User: What surface does the binder cover on this DNA-packaging protein from Riemerella? The binder is a nanobody, and these are the starting sequences.

Target: MRISKQLKEKLRPDKIKSALCLELDISRSTLNRWLSKENDKIANLIVIDAINKITGLTQEEIFEKKQK

Nanobody: EVQLVESGGGLVQAGDSLRLSCTASGRTSSIYLMAWFRQAPGKEREFVSVINLSRGRTDYADSVRGRFSISADSAKNTVYLQMNSLKPEDTAVYYCAVLLSPEGLYDLYYGEGFHWGQGTQVTVSS

In silico complex, binder last:
């Protein structure tokens, strides 16, 4: 699954990425790998919940919307 | 309620090192994160580094990565910031901050979920 532009914008500040790394107990390099194109780790409910807590984005807002 | 006491700031020359410390007291059992921020004159307060006390996970702003190191002595509720290879652009008031619960993470972008210390001045001359 691909992350949305809205999530990419929310994650641009270092402090937001750091907060997510700490919540998920992963390294920055691991987070960057998970945010890369078409990575299934970001679709995990634990990861989605952490993103929602930190960014306020809903699951629907986290992922790129699919075209018809 | 949590009280924060910072120390270790001062005047140094470019290339020098300093070590800041911050001790938390009061209701410390609920501390989720301890962090350092800094604010230069005329600029917004910016994130520097963070540590999760229970897991030991750390992270840094890109501008200090590789030069600064955060660590903690959880038995003393104390966090340290080792600042190496200091540059004039590191000149700022450095603030210790704590985040008491994960729900404050949504406010991390605005800094509203943190409790702040008084700050310690770091001045780096050329």
């Amino acid at each position: 699954m691909r992350i949305s532009k809205q999530l990419k914008e929310k994650l641009r500040p270092d402090k937001i990425k750091s907060a997510l790394c700490l919540e998920l107990d992963i390294s920055r390099s691991t987070l960057n790998r998970w945010l890369s194109k078409e990575n299934d780790k970001i679709a995990n409910l634990i990861v989605i919940d952490a993103i929602n807590k930190i960014t306020g984005l809903t699951q629907e807002e986290i992922f790129e919307k699919k075209q018809k | 309620e949590v009280q924060l006491v910072e120390s270790g700031g001062g005047l140094v020359q470019a290339g020098d090192s300093l070590r800041l410390s911050c001790t938390a007291s009061g209701r410390t059992s609920s501390i989720y994160l301890m962090a350092w921020f800094r604010q230069a004159p005329g600029k917004e307060r910016e994130f520097v580094s963070v540590i999760n006390l229970s897991r030991g996970r750390t992270d840094y702003a890109d501008s200090v990565r590789g030069r600064f190191s955060i660590s903690a002595d959880s038995a003393k509720n104390t966090v340290y910031l080792q600042m190496n290879s200091l540059k004039p652009e590191d000149t700022a008031v450095y603030y210790c901050a704590v985040l008491l619960s994960p729900e404050g993470l949504y406010d991390l972008y605005y800094g509203e979920g943190f409790h702040w210390g008084q700050g310690t001045q770091v001045t780096v001359s050329s």

Reply: It covers a mostly helical patch, where charged and hydrophobic side chains mix, plus a little adjoining loop. Every structure and effect on binding here is computed, not measured. Numbering runs sequentially along each chain, without an antibody scheme.

User: What do R55W and R57I do together in the nanobody's CDR2?

Reply: The starting design has no reliable placement on the target, so neither arginine has known partners. The pair is predicted to be damaging. Placement stays uncertain, leaving no contacts to explain why.

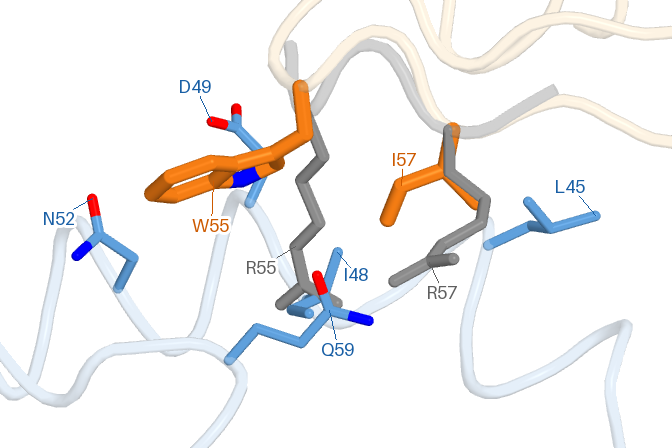
R55W and R57I near target L45, I48, D49 and N52, with the old binder overlaid on the new pose, old side chains gray, new ones orange and target residues blue. In every panel, a dashed line is a polar contact in that particular model; the text counts only contacts that most of the models share.

User: And R57E alone?

Reply: This reverses the charge of a residue with no established contacts. Predicted affinity decreases. The model still cannot settle on a pose, and the starting design stays.

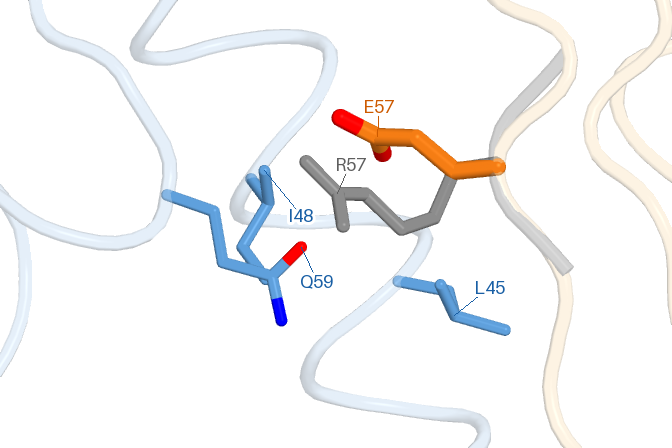
R57E near target L45, I48 and Q59, with the old binder overlaid on the new pose.

User: What about L105F with Y106D, in CDR3?

Reply: Neither original residue has a dependable partner. The substitutions are predicted to diminish binding. With the complex still unresolved, neither the added ring nor the added acid can be singled out.

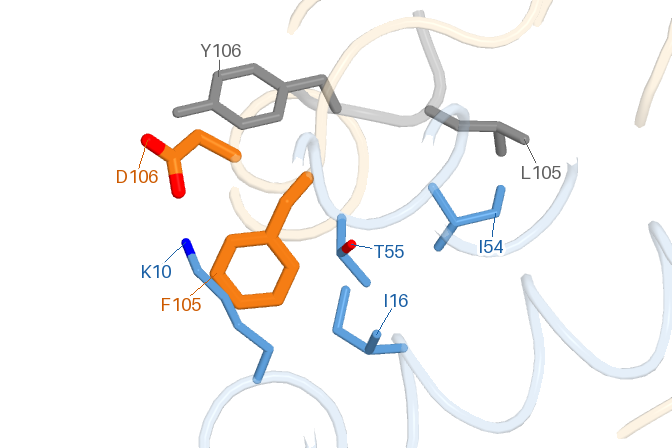
L105F and Y106D near target K10, I16, I54 and T55, with the old binder overlaid on the new pose.

User: How does the round with T58Y and Y106R go?

Reply: T58 in CDR2 and Y106 in CDR3 likewise have no assignable contacts. This pair is predicted to be advantageous and gives the best design so far. A defined pose appears, with Y58 grazing target L22 and R106 resting against target G56. Arginine may suit that spot because backbone oxygens are often exposed where a helix ends, but the credit belongs to the pair.

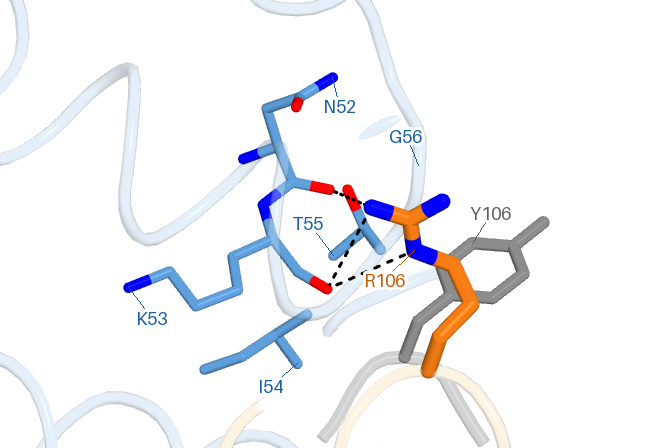
Y106R beside target N52, K53, I54, T55 and G56.

User: With those carried forward, what does G111V do?

Reply: G111, in CDR3, makes no lasting contact with the target. Valine is predicted to be tolerated, with essentially no change, and is not kept. It brushes target K15. Elsewhere, gains such as nanobody L105 meeting target E23 may offset losses such as the hydrogen bond from nanobody Y32 to E23.

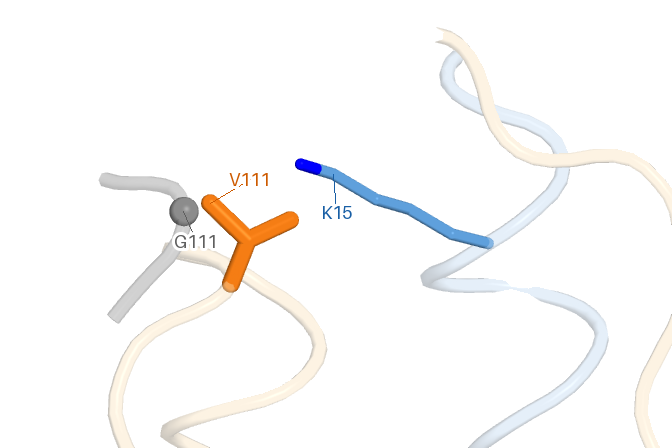
G111V beside target K15.

User: What happens with R57Y?

Reply: Nanobody R57 now lies against target L22, D25 and I26, hydrogen bonds to the backbone of the latter two, and forms a salt bridge with D25. Predicted affinity decreases with tyrosine, so it is dropped. The pose becomes unreliable, perhaps because a broad, rigid ring fits poorly where a flexible chain lay.

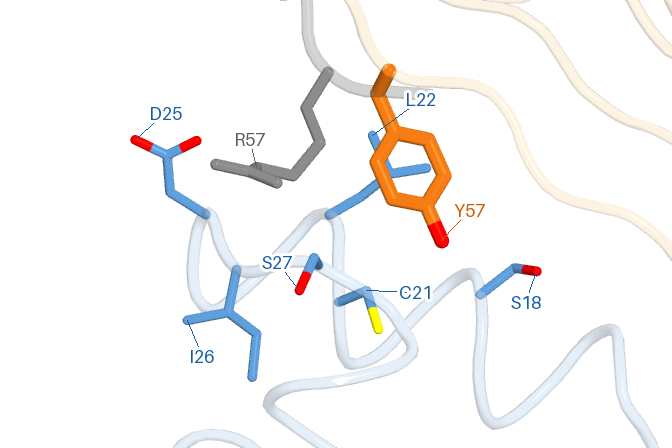
R57Y among target S18, C21, L22, D25, I26 and S27.

User: And R57L?

Reply: It replaces the same arginine, with its salt bridge and hydrogen bonds around target D25. Leucine is predicted to boost binding and joins the best design so far. It sits against target L22 and D25, while nanobody L105 gains contact with E23 and K53, and nanobody L33 and N52 lose touch with L22. The salt bridge is evidently dispensable, and a compact hydrophobic side chain may cover L22 more suitably.

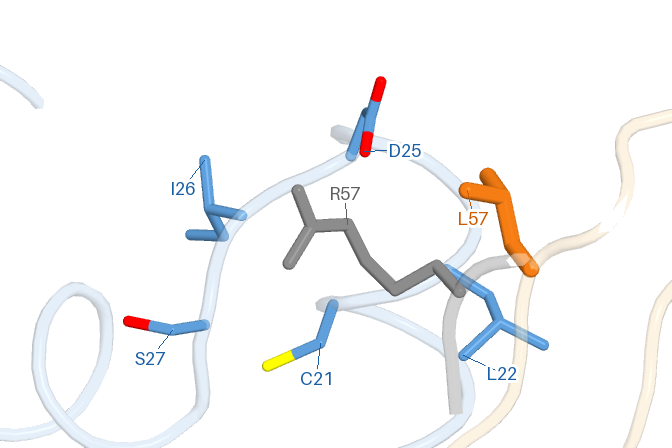
R57L among target C21, L22, D25, I26 and S27.

User: What does G111P do on that background?

Reply: Here G111 only skims target K15. Predicted affinity increases, making this the best design so far. Proline has no persistent target contact, but nanobody Y32 now leans on E23 and nanobody Y109 on I54. The effect is probably indirect: proline restricts the backbone more than glycine or valine does, and may hold CDR3 in a useful shape.

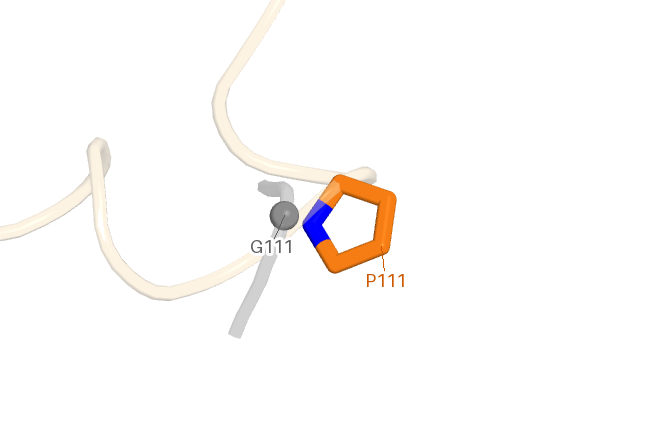
G111P, with no target residue close enough to be drawn.

User: What about Y32V, in CDR1?

Reply: Nanobody Y32 rests against target E23 and hydrogen bonds to it. The substitution is predicted to be severely damaging. No dependable pose remains, plausibly because valine has neither the reach nor the hydroxyl to engage that glutamate.

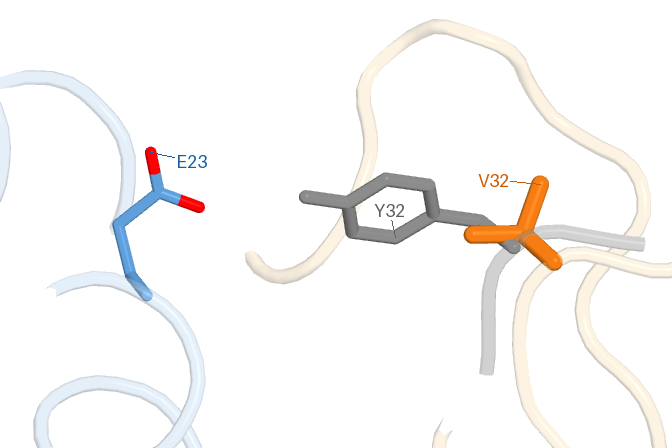
Y32V beside target E23.

User: How do R55L and L57N fare together?

Reply: Nanobody R55 hydrogen bonds to the backbone of target L22, and L57 touches L22 and D25. Together they are predicted to diminish binding. L55 has no stable partner, while N57 contacts L22 and bonds to its backbone. Nanobody Y32 loses its packing with E23, and nanobody D59 its packing with R28. The new hydrogen bond apparently does not make up for the losses, though either substitution could be responsible.

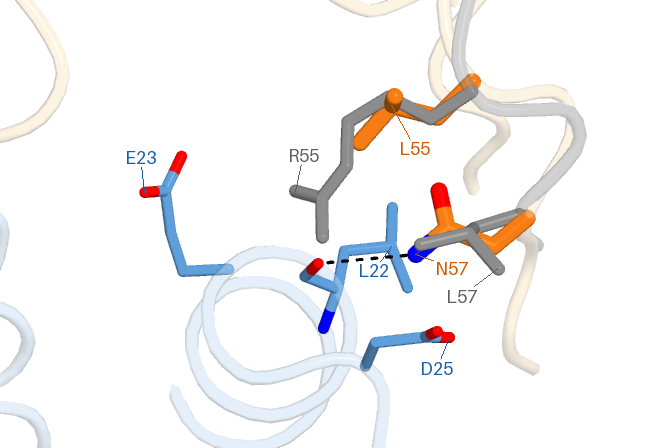
R55L and L57N near target L22, E23 and D25.

User: And S54R with R106D?

Reply: S54, in CDR2, has no regular partner, whereas R106 hydrogen bonds to the backbone of target N52 and lies against G56. Predicted affinity decreases sharply, and the binder can no longer be placed reliably. Aspartate is short and cannot donate that hydrogen bond, which is a plausible cause, but the bulkier residue at 54 may also contribute.

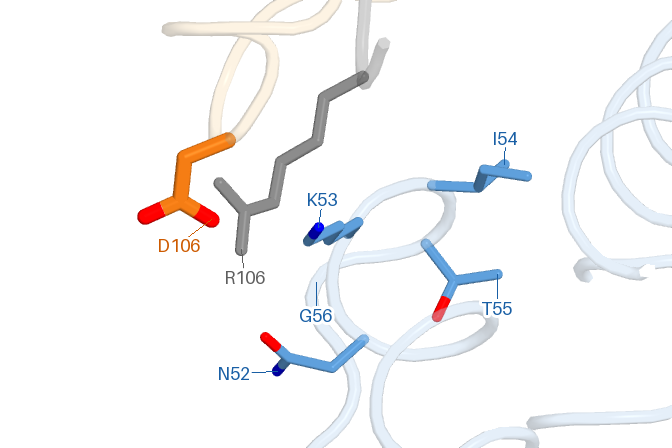
R106D near target N52, K53, I54, T55 and G56, with the variant overlaid on the earlier design's pose.

User: What does the round with Y58L show?

Reply: Nanobody Y58 makes only glancing contact with target L22. Leucine is predicted to diminish binding greatly, and the pose turns uncertain. So light a contact does not explain this; the tyrosine may instead support the shape of CDR2.

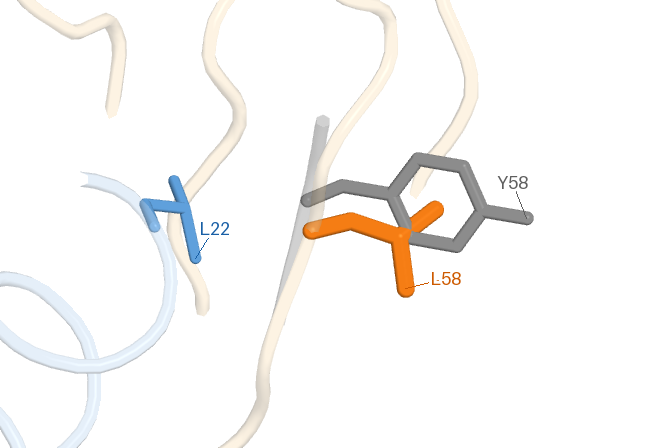
Y58L beside target L22.

User: What about Y58D with L108A?

Reply: Y58 grazes target L22, while L108, in CDR3, nestles against I16 and hydrogen bonds through its backbone to K15. The combination is predicted to be strongly damaging. D58 still grazes L22, but A108 loses its hold, and contacts shift: nanobody Y32 and P102 meet K53, while L105 leaves E23 and K53. Alanine may be too small to reach I16, although losing Y58 could account for the drop by itself.

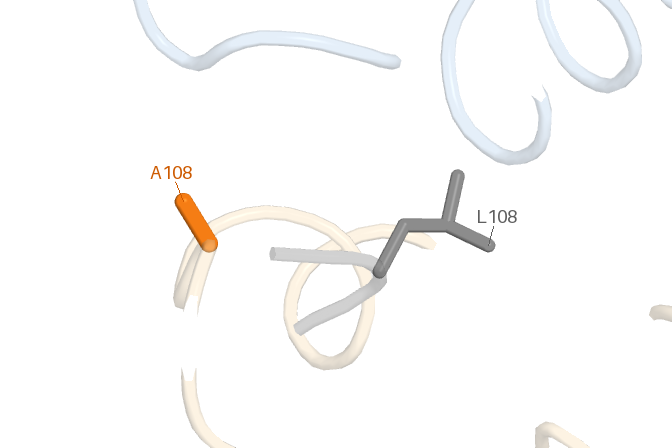
L108A, with the old binder overlaid on the new pose and no target residue close enough to be drawn.

User: And L108I alone?

Reply: The leucine again starts with its I16 contact and backbone bond to K15. Isoleucine is predicted to be tolerated, leaving the best design so far unchanged. It keeps both interactions and also leans on K15, with some contacts traded elsewhere. A hydrophobic side chain of the same size seems to serve about equally well.

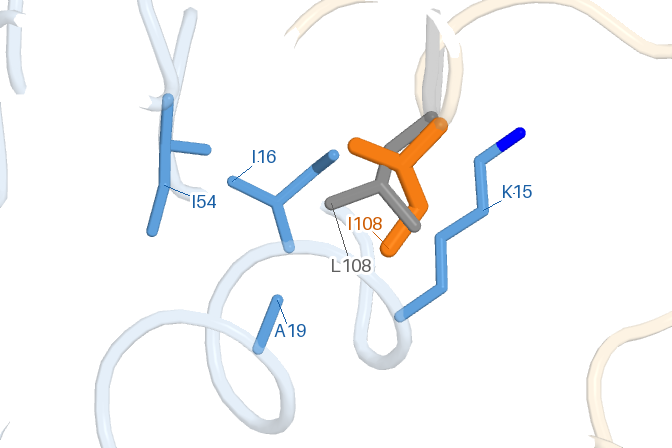
L108I among target K15, I16, A19 and I54.

User: What does L105G do?

Reply: Nanobody L105 lies against target E23, K53 and I54. Predicted affinity decreases steeply. The model loses a trustworthy pose, probably because glycine removes the cover over I54 and the hydrocarbon stems of the charged residues, and may loosen CDR3 too.

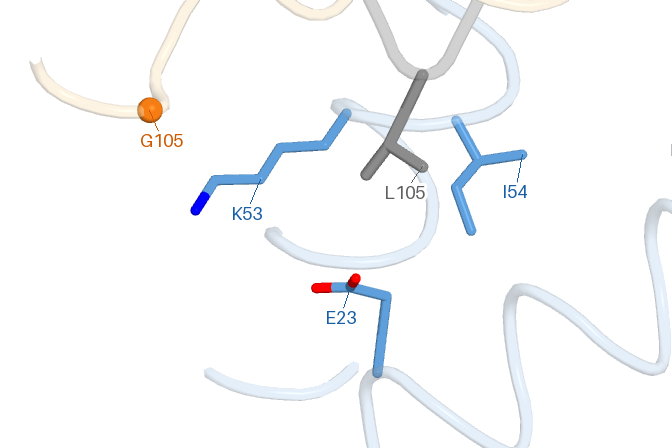
L105G near target E23, K53 and I54, with the variant overlaid on the earlier design's pose.

User: And L57I with Y58I?

Reply: L57 contacts target L22 and D25, and Y58 just brushes L22. These substitutions are predicted to be highly damaging, and no reliable placement survives. Isoleucine's branching close to the backbone might fit poorly at 57, but the loss of Y58 could suffice, as it did with leucine.

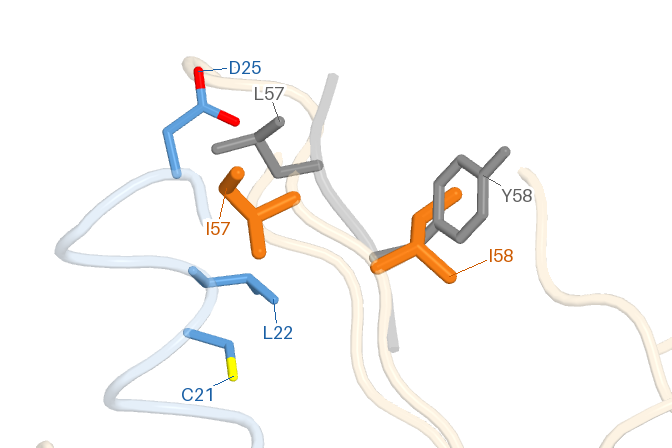
L57I and Y58I near target C21, L22 and D25, with the variant overlaid on the earlier design's pose.

User: Which design comes out best overall?

Reply: The one carrying R57L, T58Y, Y106R and G111P. Its predicted binding is far better than the starting design's, with moderate confidence in the modelled interface.

Final sequence: EVQLVESGGGLVQAGDSLRLSCTASGRTSSIYLMAWFRQAPGKEREFVSVINLSRGLYDYADSVRGRFSISADSAKNTVYLQMNSLKPEDTAVYYCAVLLSPEGLRDLYYPEGFHWGQGTQVTVSS

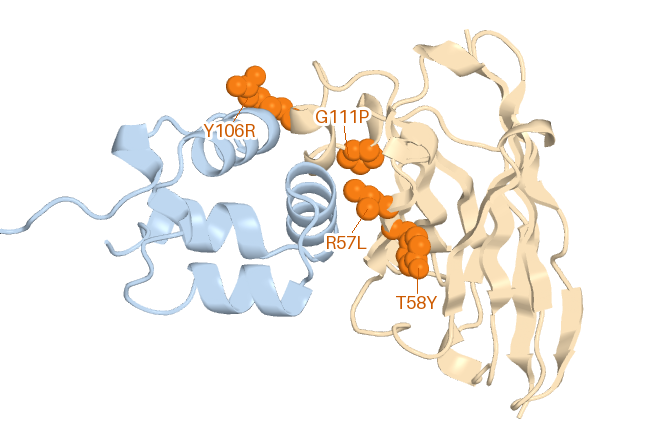
The whole final complex, with the target pale blue, the binder pale orange and side chains that differ from the start as orange spheres.

User: What does this target want from a binder?

Reply: The predictions favor hydrophobic cover for target L22, I16 and I54, edged with hydrogen bonds. On the nanobody, that means leucine at 57 alongside V50, leucine at 105, leucine or isoleucine at 108, and Y109 lying across target K10, I16, I54 and T55. They favor tyrosine at 32 for target E23, and arginines at 55 and 106 to reach the target backbone, though those arginines were only varied in pairs. Nanobody F47 against target D14, K15 and S18, and the salt bridges from nanobody D59 and D62 to target R28, also carry the modelled interface but were never varied.

Tyrosine at 58 and proline at 111 are favored despite little or no direct contact, possibly for loop shape. The predictions argue against shrinking Y32 or L105, replacing Y58, and putting tyrosine or glutamate at 57, and less certainly against aspartate at 106 or alanine at 108.